A binder for this site on an Actinomycetes methylated-DNA--[protein]-cysteine S-methyltransferase faces a mixed chemical problem. The surface is rich in arginines, which are flexible, charged and costly to strip of water, and between them lie small residues, exposed backbone and hydrophobic side chains.

Target sequence: MHAEYGFVSTPDGQFCVVTDSMTHKILASGWTENVSELVGLIHRDLRPLSMREAEVSLSIQNVISAYYDGRFARILTVPLLQQATDFRMSVWSALRRIPSGSPVSYATLARMSGHEGAVRAAASACANNPVALFVPCHRVIRSDGSYGGFRYGLAVKRSLLTREVAHNK

Starting minibinder, 76 residues: MSKELTEEDFEHLWEAAEIHEEVAEELDEEFYEWYFKEQGKAMKKGATAKEYLELLKRSIKRWRKRQAEKEKEEKQ

The two are predicted to dock like this:
Amino acid sequence: MHAEYGFVSTPDGQFCVVTDSMTHKILASGWTENVSELVGLIHRDLRPLSMREAEVSLSIQNVISAYYDGRFARILTVPLLQQATDFRMSVWSALRRIPSGSPVSYATLARMSGHEGAVRAAASACANNPVALFVPCHRVIRSDGSYGGFRYGLAVKRSLLTREVAHNK
Amino acid sequence: MSKELTEEDFEHLWEAAEIHEEVAEELDEEFYEWYFKEQGKAMKKGATAKEYLELLKRSIKRWRKRQAEKEKEEKQ
Repeated sequence: MHAEYGFVSTPDGQFCVVTDSMTHKILASGWTENVSELVGLIHRDLRPLSMREAEVSLSIQNVISAYYDGRFARILTVPLLQQATDFRMSVWSALRRIPSGSPVSYATLARMSGHEGAVRAAASACANNPVALFVPCHRVIRSDGSYGGFRYGLAVKRSLLTREVAHNK
Repeated sequence: MSKELTEEDFEHLWEAAEIHEEVAEELDEEFYEWYFKEQGKAMKKGATAKEYLELLKRSIKRWRKRQAEKEKEEKQ
């Protein structure tokens, strides 16, 4: 019921992480200096009663550092606390199955989630992802190869995708 | 850099989240492409929680007007 938030410096700027104080599971994250940008993404049933600034745990810091060093799969090891419709949960689960360096279209994401043809709804699920990076919504692009949108700015999305292609083995 | 959110800040942010949840099914990637740009501008100006809420309300109102115009054109 209570949350902590903190910041980690990255090559893409400050990365904010919001965690449950009791379990240290991630409730929200993104490239922002203002935690207010993340708070509204947290599901109604997970809303914290209070938030205070605290240092991001060493384990989460290490995963973020590993990602930027090219060890991209480490993002899948961090415990998340999420609640949403079955549809959104299925899309967010499918996002975690997209390999680094191999971005997919929104149509492909919809199919991967078990909801072929639900392209508009899959795009909405991406836009409402509370846990950027650890649920890698940056790995979804338009079918014509353009980036579409990104809550934290297209410069960040480009940087993440470029890094993943450069280190893809 | 904001250190702590006040109770009033939480009220505005939760109101924004509830409004957004009500309309989430009618929003699409075109809305979010535009909205994220506007949200980013507001962040750079140091928008308060109340200003976030008002931005969302204005954005939805504008988007709904655009959708109504598209529907009108399709029926002609």

All structures and effects described here are computed, not measured. Each variant is built on and compared with the reference, meaning the best design so far.

## Variant 1: E18D

E18D leaves predicted affinity about the same, so the starting design remains the reference. On binder helix 1, E18 forms salt bridges with target R44 and R47, whereas aspartate, one methylene shorter, only grazes R44. The two bridges apparently add little here, as is common for exposed ion pairs.

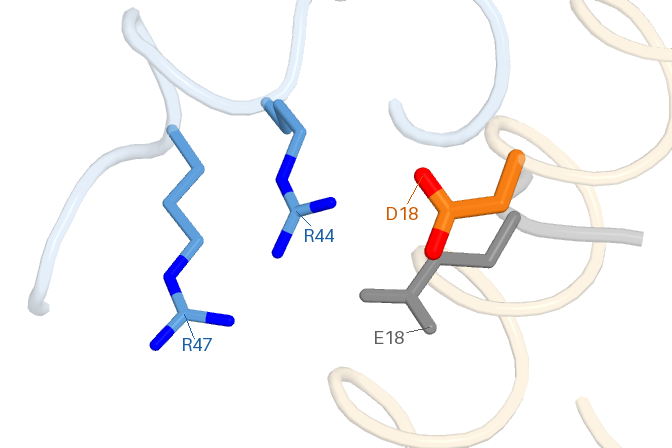
E18D beside target R44 and R47, with the old side chain gray, the new one orange and target residues blue. Only one of the repeated predictions is pictured each time, with dashes for its possible hydrogen bonds; only those that persist from model to model count as bonds in the text.

## Variant 2: L5Y

L5Y is disfavored by the calculation. L5, in the binder's N-terminal loop, rests against target V35, while the tyrosine variant cannot be placed reliably. A larger, more polar side chain may fit this hydrophobic spot poorly.

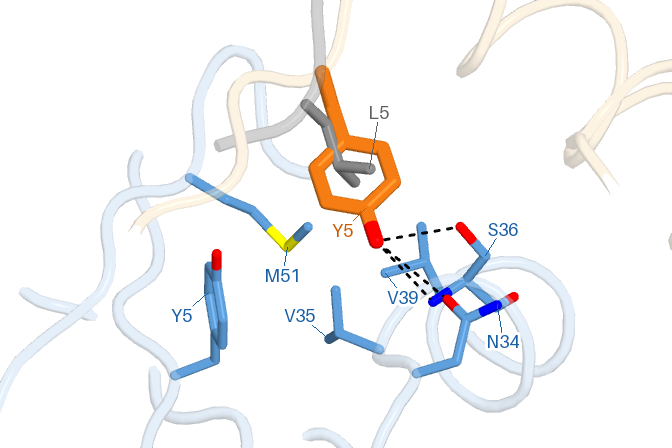
L5Y with nearby target residues, including V35, V39 and M51.

## Variant 3: Y32F

Predicted affinity is lower with Y32F. Y32 on binder helix 2 lies against target S124 and A127 and hydrogen-bonds to N128. The variant's pose is uncertain, but phenylalanine lacks only the hydroxyl, which suggests that this polar group matters.

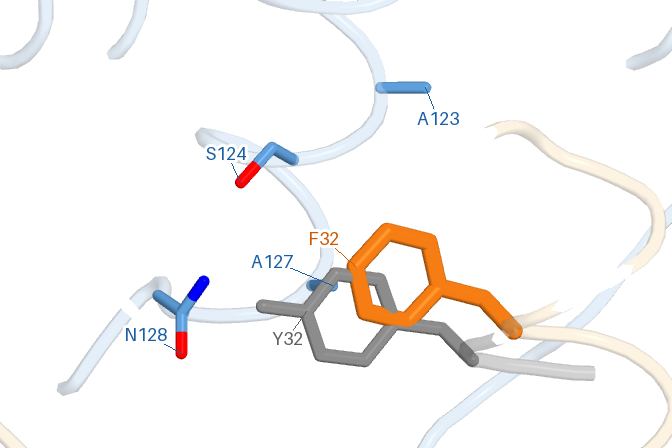
Y32F next to target A123, S124, A127 and N128.

## Variant 4: A17H

The calculation disfavors A17H. A17 on binder helix 1 sits against target G40, where the absence of a side chain lets the helices approach closely. An imidazole probably crowds that gap, although there is no dependable pose to confirm it.

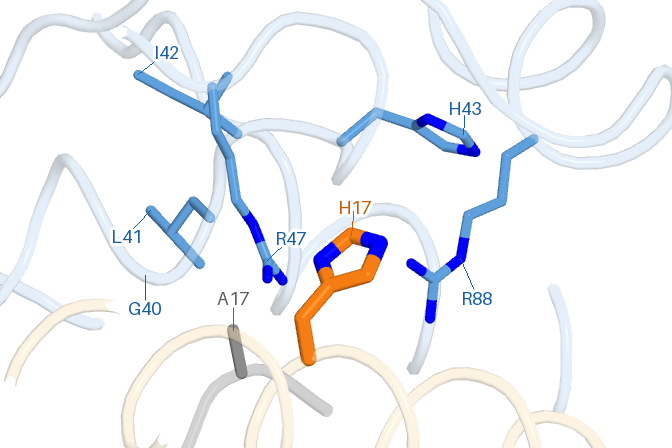
A17H and the target region around G40, I42 and H43.

## Variant 5: Q39D

Q39D lowers predicted affinity. The amide of Q39 on binder helix 2 hydrogen-bonds to both target E37 and R151. The new contacts are unresolved, but aspartate is shorter, has no side-chain donor and could repel E37.

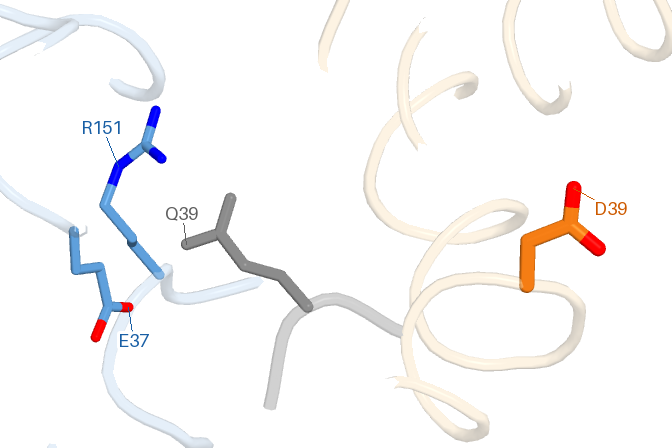
Q39D laid onto the earlier design's pose, with target E37 and R151.

## Variant 6: F36P+M43V

F36P+M43V is strongly disfavored by the calculation. On binder helix 2, F36 contacts target A127, F150 and R151, and M43 lies against target N34 and E37. The variant has no trustworthy pose. Proline removes the aromatic ring and may distort the helix, while valine has less reach than methionine, so either or both could be responsible.

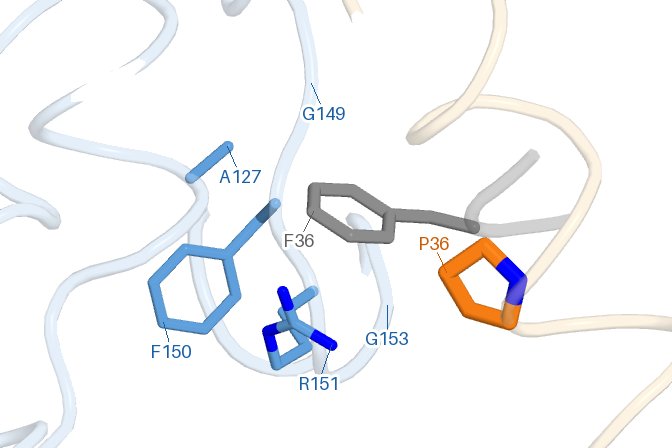
F36P among target residues including A127, F150 and R151.

## Variant 7: E29R

With E29R, predicted affinity is lower. E29 on binder helix 2 only brushes target Y106, A123 and R142, but charge acts beyond direct contact. Placing arginine near R142 plausibly turns attraction into repulsion, though the variant's geometry is uncertain.

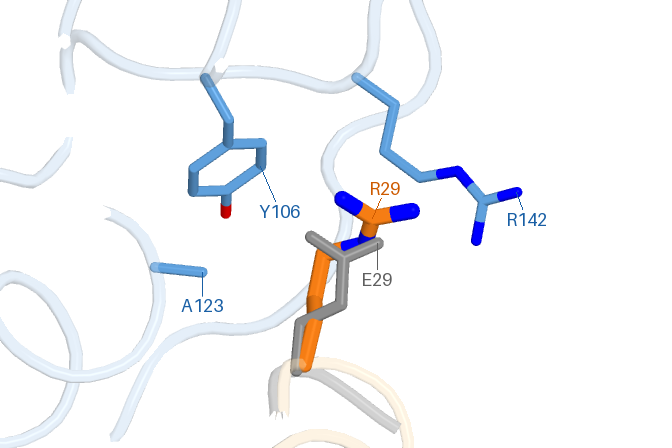
E29R near target Y106, A123 and R142.

## Variant 8: F10G+D28Q

Predicted affinity is far lower for F10G+D28Q. F10 on binder helix 1 contacts target M51, and binder loop residue D28 leans on target R120. Glycine gives up hydrophobic surface and helix stability, and glutamine removes a negative charge beside an arginine. With two mutations and no reliable pose, the loss cannot be apportioned.

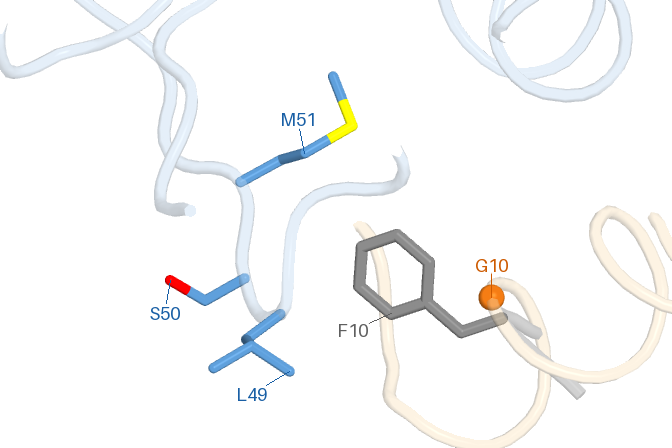
F10G laid onto the earlier design's pose, with target L49, S50 and M51.

## Variant 9: W14Y

W14Y is favored by the calculation and becomes the reference. W14 on binder helix 1 nestles against target V39, R47 and P48. Tyrosine keeps the V39 and R47 contacts and hydrogen-bonds to the P48 backbone. The likely benefit is a ring that still covers the surface while also satisfying a target carbonyl.

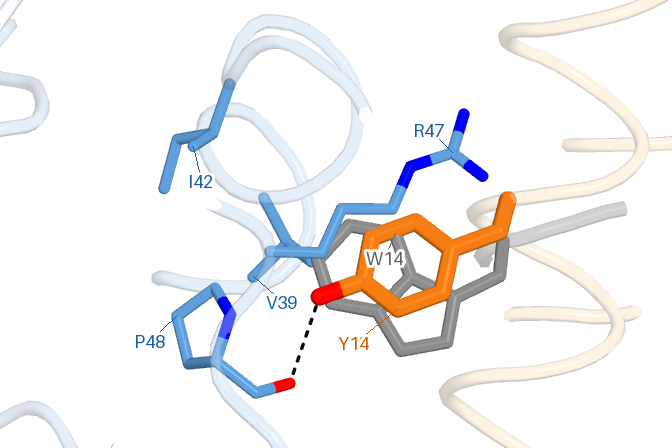
W14Y with target V39, I42, R47 and P48.

## Variant 10: E18D+Y52Q

Predicted affinity is higher with E18D+Y52Q, and both join W14Y in the reference. Binder D18 keeps the salt bridge to target R44 but loses R47. On binder helix 3, Y52 hardly reaches target R151, whereas Q52 hydrogen-bonds to target S36.

Other contacts shift too. Binder Y14 exchanges target V39 and the P48 hydrogen bond for contact with R44. Binder L5 and H20 gain packing against target V39 and N128, respectively, and binder F10 leaves target S50. The earlier neutral result for E18D points toward Y52Q, but that comparison had W14 in place, and Y52Q is never tested alone.

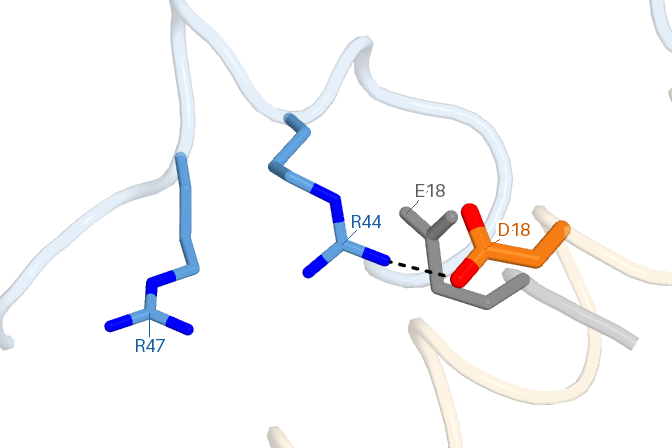
E18D, one mutation of the pair, with target R44 and R47.

## Variant 11: L5I

The calculation is essentially indifferent to L5I, which is not carried forward. Both isomers contact target V39, and binder Y14 picks up a hydrogen bond to the target I42 backbone without a clear benefit. Taken with L5Y, this suggests that a medium-sized aliphatic residue suits this loop position, whatever its branching.

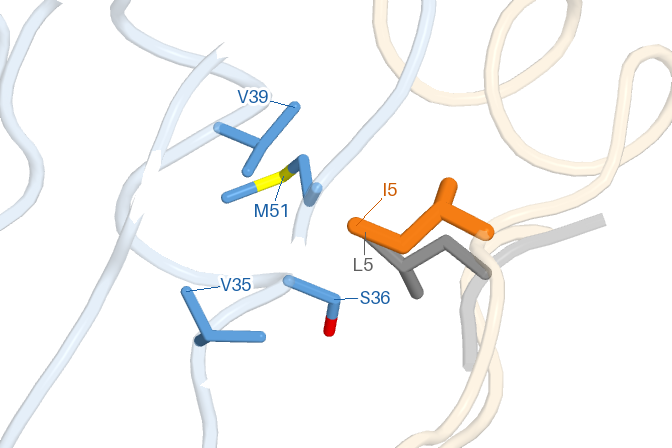
L5I alongside target V35, S36, V39 and M51.

## Variant 12: F10K

F10K has lower predicted affinity than the reference. Binder F10 now lies against target V39 and R47, while lysine instead hydrogen-bonds to the target L49 backbone. Binder Y14 trades target R44 for V39 and a backbone hydrogen bond to R47, and binder A17 gains contact with target G40. These gains seem not to repay the lost ring, and a positive charge near R47 may add to the cost.

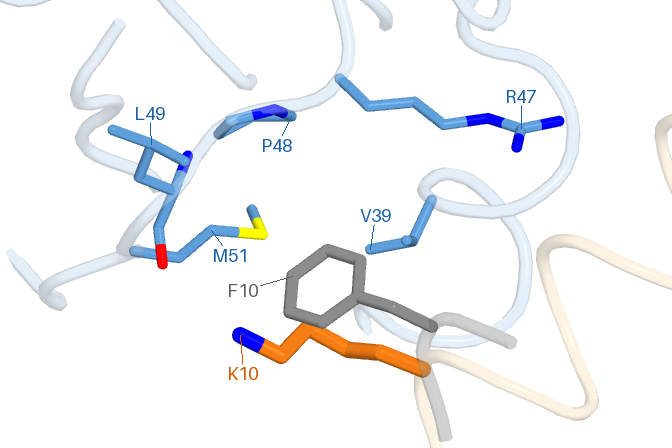
F10K with target residues including V39, R47 and L49.

## Variant 13: F36D

The calculation heavily disfavors F36D. It removes the binder ring that covers target A127, F150 and R151, and no credible pose results. Although aspartate might pair with R151, this patch appears to need nonpolar surface. The result also makes F36P a plausible cause of the loss in variant 6, without clearing M43V.

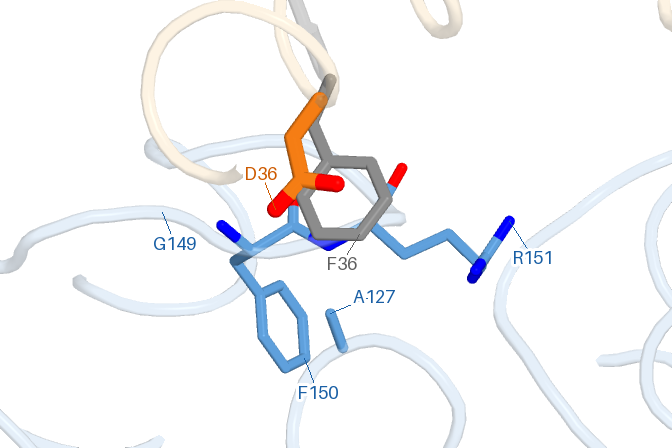
F36D facing target A127, G149, F150 and R151.

## Variant 14: E7D+L27I

Predicted affinity is about unchanged for E7D+L27I, and neither mutation is kept. On binder helix 1, E7 forms a salt bridge with target R47, while D7 has no lasting target contact. Binder loop residue 27 merely skims target R120 as either isomer. Both positions look peripheral, unless their effects cancel.

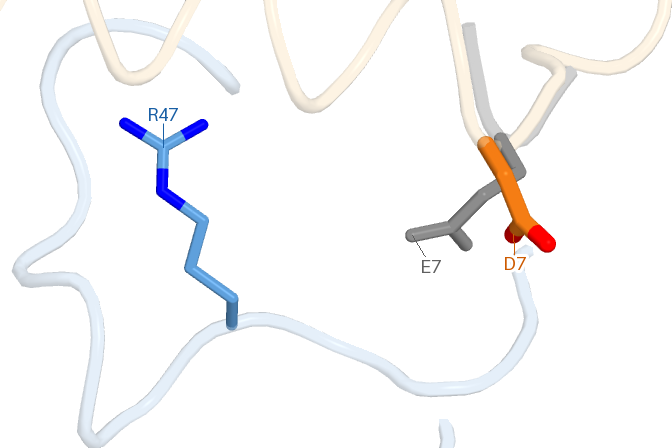
E7D near target R47.

## Variant 15: A16I

A16I raises predicted affinity and is carried forward. A16 on binder helix 1 makes no consistent contact, but isoleucine reaches target G40, probably covering backbone that glycine leaves exposed.

Nearby, binder A17 gains a backbone-to-backbone hydrogen bond with G40, Y14 recovers its bond to target P48, and D18 bridges to target R47. In exchange, binder L5 loses target V39, Y14 loses target R44, and binder E21 loses a salt bridge to target R88. Some of the benefit may therefore come from the helix settling differently.

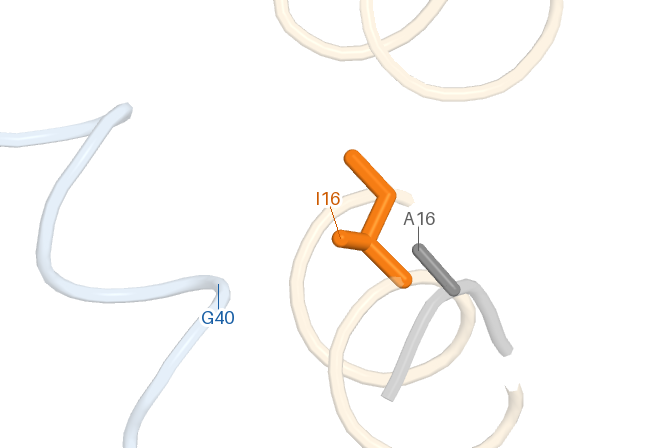
A16I opposite target G40.

## The final design

The best design overall carries W14Y+A16I+E18D+Y52Q. Its predicted affinity is far higher than that of the start, and its interface is modelled with confidence.

Final sequence: MSKELTEEDFEHLYEIADIHEEVAEELDEEFYEWYFKEQGKAMKKGATAKEQLELLKRSIKRWRKRQAEKEKEEKQ

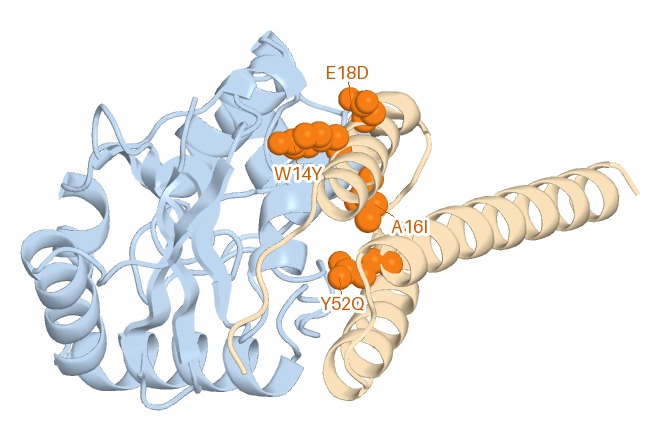
The final complex, with the target pale blue, the binder pale orange and side chains that differ from the start as orange spheres.

## What this target wants

On binder helix 1, the predictions favor phenylalanine at 10 against target V39 and M51, and tyrosine at 14 against target R47 and the P48 backbone. Around target G40, they prefer a larger aliphatic residue at binder 16 and a small one at 17. Either acid appears to serve at 18, and either leucine or isoleucine at loop position 5.

On binder helix 2, they favor a hydroxyl-bearing ring at 32 for target S124 and N128, and a hydrophobic ring at 36 for target A127, F150 and R151. Glutamate is preferred to arginine at binder 29, near target R142, and glutamine to aspartate at 39. On helix 3, a glutamine reaching target S36 is favored at 52, at least alongside D18.

The calculations argue against replacing binder F10 or F36 with charged residues, adding bulk at 5 or 17, and placing positive charge beside the target's arginines. Glycine and proline within the contact helices also look risky, though each appears only in a double mutant.